Side-chain changes in a nanobody directed at a Burkholderia pseudomallei pentapeptide repeat protein

A loop glycine, with no side chain to shield its backbone, marks this site on a pentapeptide repeat-containing protein from Burkholderia pseudomallei. To one side lies a helix bearing leucine, valine and alanine, and to the other a polar, acidic stretch. All structures and binding effects here are computed rather than measured, and may be mistaken.

Target sequence, possibly one domain of the protein: MSDLVHTALAALADTRTLTGIDLSDADLSGRDLSGCTFERVSLRGANLSAAQLDATRWLHCDLTGARLDGATR

Starting nanobody: QVQLVESGGGLVQAGGSLRLSCAASGSVDRILVVGWYRQAPGKERELVAAIVIATGITYYADSVKGRFTISRDNAKNTVYLQMNSLKPEDTAVYYCAALLMLERDDYWGQGTQVTVSS

A model of the two together, with the target as the first chain:
Amino acid sequence: MSDLVHTALAALADTRTLTGIDLSDADLSGRDLSGCTFERVSLRGANLSAAQLDATRWLHCDLTGARLDGATR
Amino acid sequence: QVQLVESGGGLVQAGGSLRLSCAASGSVDRILVVGWYRQAPGKERELVAAIVIATGITYYADSVKGRFTISRDNAKNTVYLQMNSLKPEDTAVYYCAALLMLERDDYWGQGTQVTVSS
């Protein structure tokens, strides 16, 4: 994951809205994404194991093959 | 695809200011984030500042907070880095980079040299 993707993710997650970012195959394990809205985000093959996903909203996202083991609701 | 052209680099004395510009062309409507990086001799390239184009939300490295300001002019598809209170340690090649929506690879400019003399 490039520095711009990492920095964008941190900045956008602080606003609780992620739009248009390609996070395919990204390692997001254990990350706190609670309350985030995901719009047109690719998470194909992403690792979301043990991520905090409480109160998230998902619009037109691709989660094909994503791992969600132990993620919160 | 996008093309990025940097300008505004040069030689300046410590305490001075420079304004860098990054003009984007091509598929500019797909640009999600623009960042300014720098690389000093013998050091790894580092992200200095970034701006989310749609929202104007900014990020700054701790080393430049309060001295550098990133801004955008969406009508001109141009991102600026205003560098104030320049120090010799700010000497580096500065690169503009863009992350496009749903793409994994960043697009890069060719870089512009900034040299701060004491």

Each variant changes the binder and is compared with the template, the best design so far.

(1) p.Ala98Leu/Leu99Ile/Met101Val/Leu102Tyr, all in CDR3, gives a much poorer predicted binder. In the template, binder Ala98 grazes target Leu4, Leu99 covers target Leu4 and Val5, and Met101 and Leu102 rest against target Gly20. Added bulk or branching may spoil this fit, but the variant cannot be placed reliably, and no single change can be blamed.

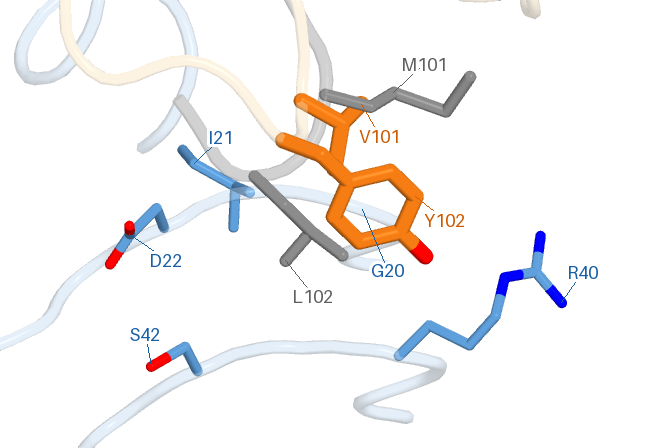
p.Leu102Tyr/Met101Val overlaid on the template's pose near target Gly20 and Arg40, with old side chains gray, new ones orange and target residues blue. Throughout, dashed lines are the polar contacts of just the one model drawn; the discussion ignores those that don't recur across predictions.

(2) p.Asp106Trp, in CDR3, is predicted to be very harmful. The aspartate hydrogen-bonds to target Ser2 and lies against target Leu4. A bulky indole probably cannot replace that small polar group, though the variant's binding geometry is uncertain.

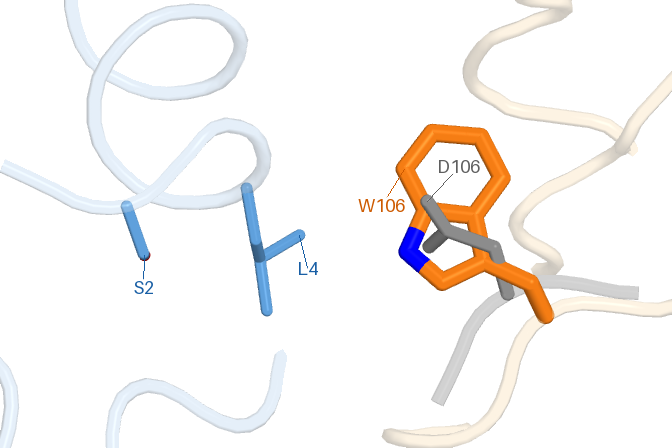
p.Asp106Trp beside target Ser2 and Leu4.

(3) p.Tyr59Trp/Arg104Glu, in CDR2 and CDR3, is a poorer predicted binder. Binder Tyr59 only brushes target Thr7, whereas Arg104 forms salt bridges with target Asp22 and Asp25 and a hydrogen bond with target Ser24. No dependable complex emerges, but repulsion between glutamate and the aspartates is a plausible contributor.

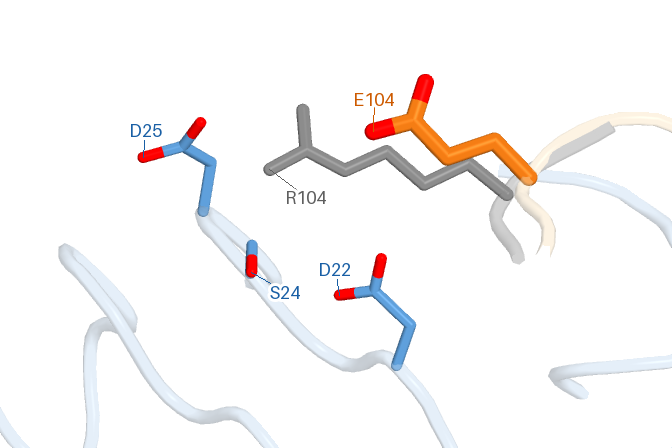
p.Arg104Glu with target Asp22, Ser24 and Asp25.

(4) With p.Ile57Met/Ala97Ile, in CDR2 and CDR3, the nanobody becomes a far poorer predicted binder. Binder Ile57 sits on target Ala11, and Ala97 just reaches target Leu4. The variant's position is unresolved; flexible methionine might loosen the first contact, or isoleucine crowd the second.

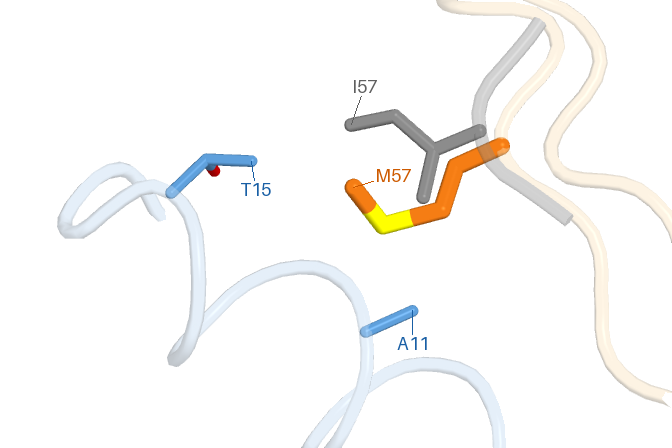
p.Ile57Met near target Ala11 and Thr15.

(5) p.Leu102Phe, in CDR3, is predicted to be harmless but brings no clear gain, so the template stands. Phenylalanine retains the packing and backbone-to-backbone hydrogen bond with target Gly20 and also meets target Arg40. That bond needs no particular side chain, which may explain the tolerance.

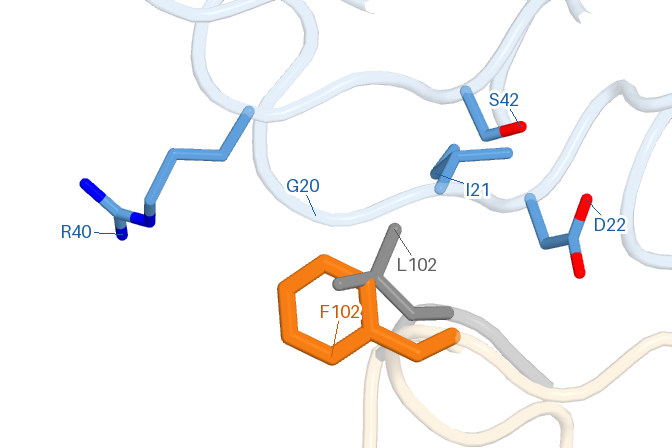
p.Leu102Phe beside target Gly20 and Arg40.

(6) The CDR1 change p.Leu32Tyr yields a poorer predicted binder. Leucine contacts target Ile21, and the larger tyrosine adds target Ala8 and Leu18. The broader contact does not explain the decline.

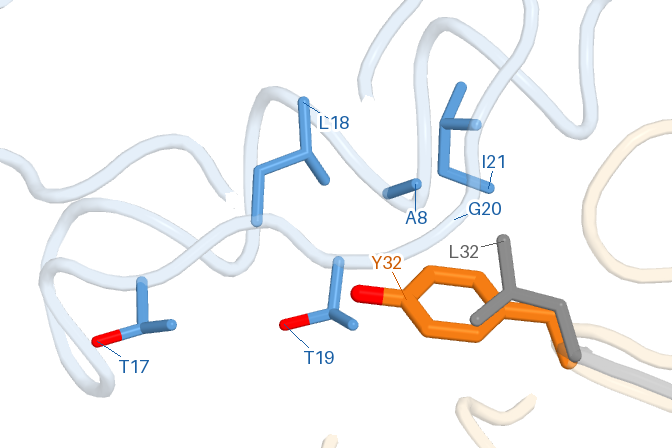
p.Leu32Tyr among target Ala8, Leu18 and Ile21.

(7) p.Tyr59His, in CDR2, is predicted to be helpful and enters the template. Tyrosine and the smaller histidine both merely skim target Thr7, so the contacts leave the gain unexplained.

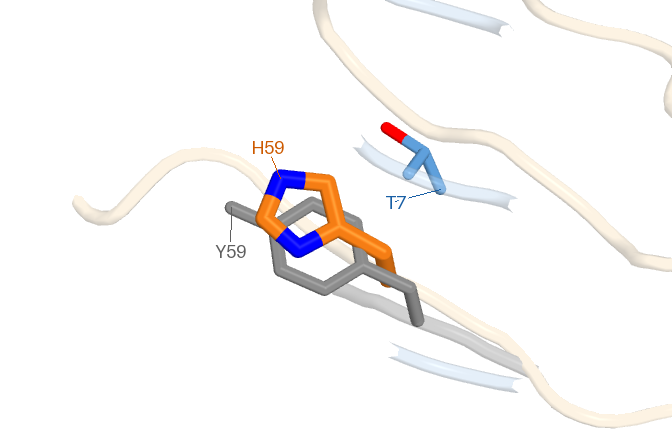
p.Tyr59His next to target Thr7.

(8) In CDR1, p.Leu32Met is predicted to be harmful. Methionine keeps leucine's contact with target Ile21 and extends to target Gly20. As with tyrosine, touching more of the target is not enough, and the contacts reveal no cause.

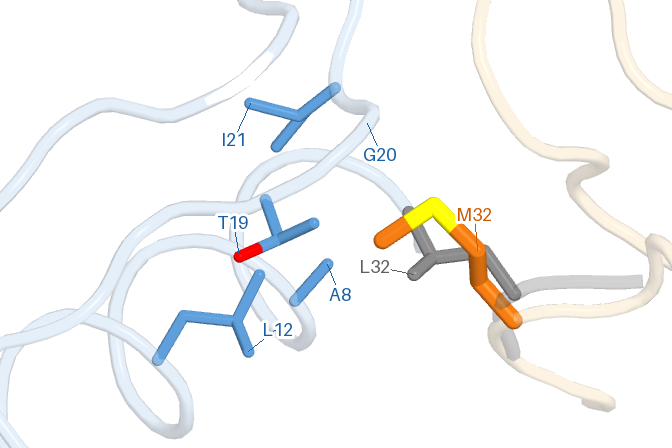
p.Leu32Met near target Gly20 and Ile21.

(9) The CDR3 pair p.Leu102Met/Arg104Phe makes a much poorer predicted binder, with no trustworthy placement. In the template, binder Leu102 pairs with the backbone of target Gly20, while Arg104 lies along target Asp22, bonds to the target Ser24 backbone and forms a salt bridge with target Asp25. Phenylalanine cannot supply arginine's polar interactions, a likely cost, although methionine may contribute.

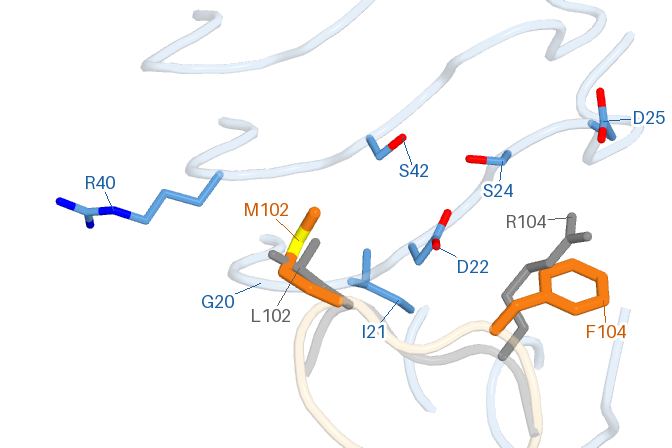
p.Leu102Met/Arg104Phe with target Gly20, Asp22, Ser24 and Asp25.

(10) p.Thr55Ser/Arg104Lys, in CDR2 and CDR3, is a better predicted binder and becomes the template. Serine lightly touches target Thr15, where threonine has no steady partner. Lysine keeps the contacts with target Asp22 and the Ser24 backbone, and trades the salt bridge to target Asp25 for another hydrogen bond to Ser24. Elsewhere, binder Tyr37 gains a hydrogen bond to target Asp3, binder Ile57 reaches target Asp14, and binder Val33 shifts from target Ala8 to Thr7. This suggests a resettling along the helix, attributable to neither change alone.

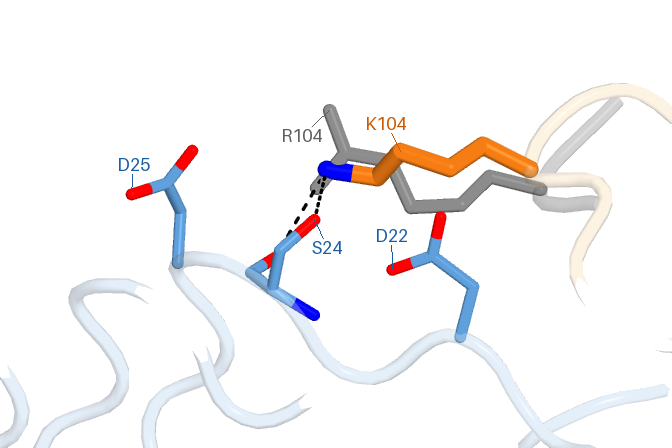
p.Arg104Lys beside target Asp22, Ser24 and Asp25.

(11) p.Leu32Tyr/Leu102Tyr, in CDR1 and CDR3, is predicted to be strongly harmful. Binder Tyr32 keeps target Ile21, adds target Leu18 and Thr19, and hydrogen-bonds to the latter's backbone. Binder Tyr102 holds target Gly20 and bonds to target Arg40. However, the bond between binder Tyr37 and target Asp3 disappears, so accommodating the rings may disturb the fit elsewhere.

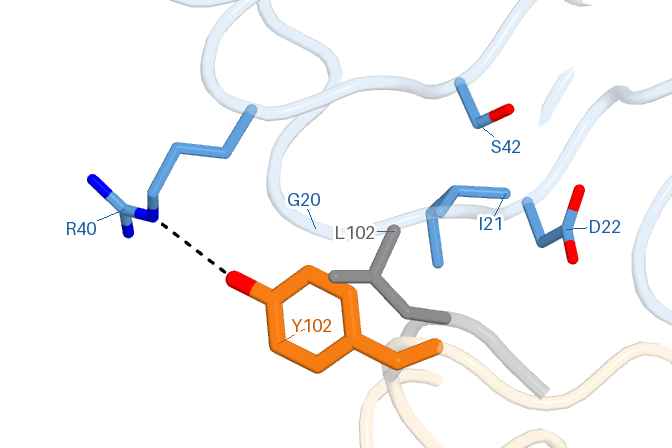
p.Leu102Tyr near target Gly20 and Arg40.

(12) p.Gly35Ile/Leu102Ile/Lys104Ala/Asp106Glu, spanning CDR1 and CDR3, is a far poorer predicted binder. Isoleucine adds bulk where binder Gly35 grazes target Leu4, and branching where Leu102 meets target Gly20. Alanine cannot reproduce lysine's bonds to target Ser24, and glutamate lengthens the side chain serving target Ser2. Without a reliable model of the complex, any of these could matter.

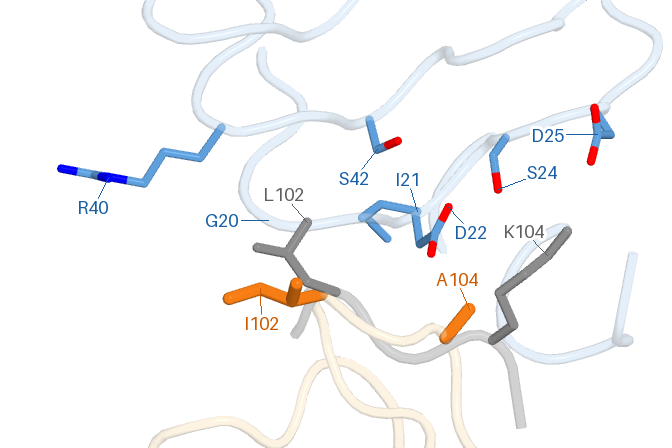
p.Leu102Ile/Lys104Ala overlaid on the template's pose near target Gly20, Asp22 and Ser24.

(13) p.Arg30Ile/Leu32Tyr/Leu102Tyr/Glu103Ile, in CDR1 and CDR3, is predicted to be helpful, and all four changes are carried forward. Binder Tyr32 now spans target Ala8, Leu18 and Ile21 and bonds to the backbone of target Thr17. Binder Tyr102 keeps target Gly20 and leans on target Arg40. Binder Val33 regains target Ala8, Leu99 reaches target Ile21, and Lys104 forms a salt bridge with target Asp22. The two isoleucines are all that distinguish this from variant 11, yet neither steadily contacts the target; nor does the former Arg30, and Glu103 only brushes target Asp22. Removing that nearby negative charge, or reshaping the loops, may let the tyrosines sit differently.

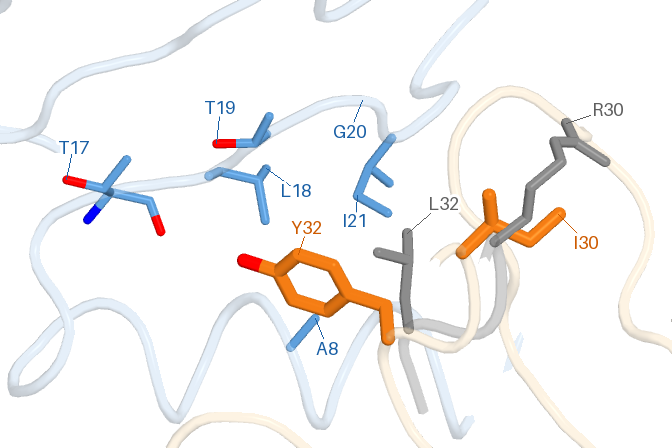
p.Leu32Tyr/Arg30Ile with target Ala8, Thr17, Leu18 and Ile21.

(14) Within CDR3, p.Ala97Pro/Asp106Glu is predicted to be very harmful. Proline meets target Leu4 more fully than alanine does, but glutamate loses aspartate's hydrogen bond to target Ser2 and only skims Ser2 and Leu4. The missing bond, proline's backbone constraint, or both may be responsible.

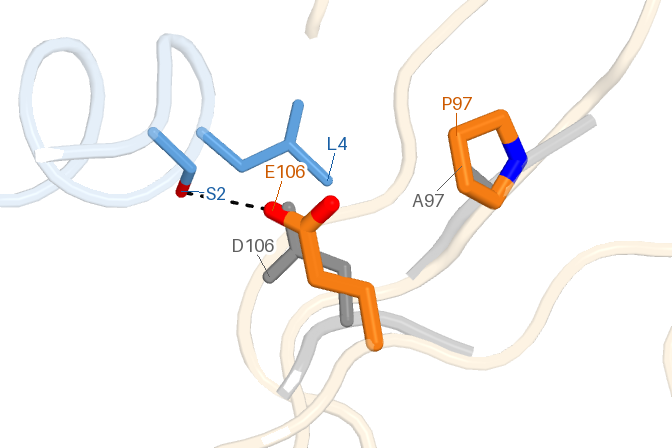
p.Asp106Glu/Ala97Pro beside target Ser2 and Leu4.

(15) p.Tyr32Phe/Ser55Thr/Ile57Leu/Leu99Ile, across all three CDRs, produces a much poorer predicted binder with no settled orientation. Phenylalanine lacks the hydroxyl that presumably bonds to target Thr17, and threonine restores a methyl near target Thr15. The isomer swaps reshape binder position 57, against target Ala11 and Asp14, and position 99, against target Leu4, Val5 and Ile21. Conservative changes may thus add up to a poor fit.

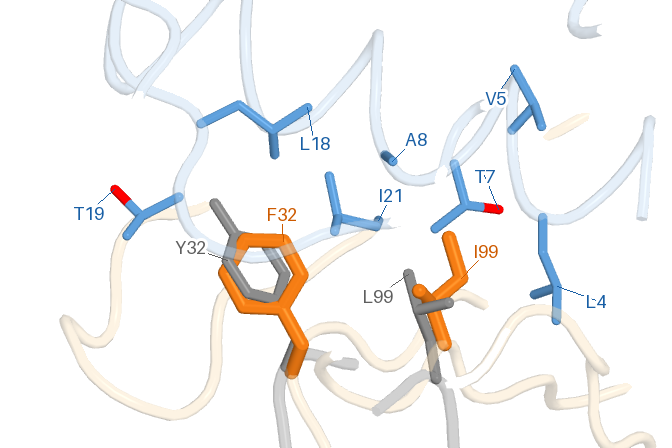
p.Leu99Ile/Tyr32Phe among target Leu4, Val5, Ala8, Leu18 and Ile21.

(16) The CDR3 changes p.Ala97Ile/Leu100Tyr are predicted to be highly harmful. Binder Ala97 and Leu100 make only glancing contact with target Leu4 and Ile21, respectively. Larger residues might distort the loop, but the modelled complex is too uncertain to tell.

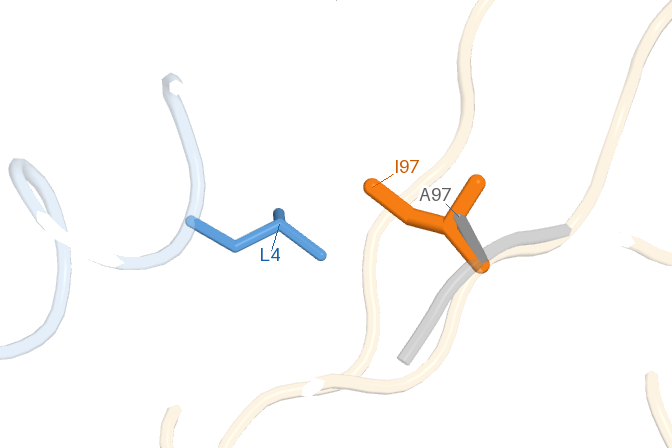
p.Ala97Ile overlaid on the template's pose beside target Leu4.

The best design is variant 13, a far better predicted binder than the start, with a confidently modelled interface. It carries p.Arg30Ile/Leu32Tyr/Thr55Ser/Tyr59His/Leu102Tyr/Glu103Ile/Arg104Lys.

Final sequence: QVQLVESGGGLVQAGGSLRLSCAASGSVDIIYVVGWYRQAPGKERELVAAIVIASGITHYADSVKGRFTISRDNAKNTVYLQMNSLKPEDTAVYYCAALLMYIKDDYWGQGTQVTVSS

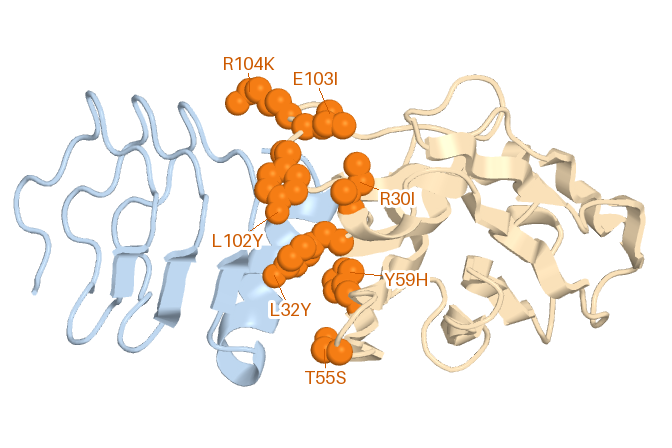
The final complex, with the target pale blue, the binder pale orange and side chains differing from the start as orange spheres.

The predictions favor a hydrophobic center, with binder Val33, Ile57 and Leu99 covering the target helix around Leu4, Val5, Ala8 and Ala11. Binder Tyr37 and the short Asp106 secure one edge through hydrogen bonds to target Asp3 and Ser2. At the other, binder Met101 and residue 102 cover target Gly20, with 102 supplying a backbone bond as leucine, phenylalanine or tyrosine. A positive side chain at binder 104, lysine in the best design, suits target Asp22 and Ser24. Tyrosine at binder 32 bridges helix and strand, but is favored only alongside the changes at 30, 102 and 103.

The predictions disfavor tryptophan at binder 106 and methionine or an unaccompanied tyrosine at 32. Variants that remove the positive charge at 104, replace Ala97, or carry Ile99 or Glu106 also fare poorly, although those changes appear only in combinations. Extra contacts alone do not ensure a better predicted binder.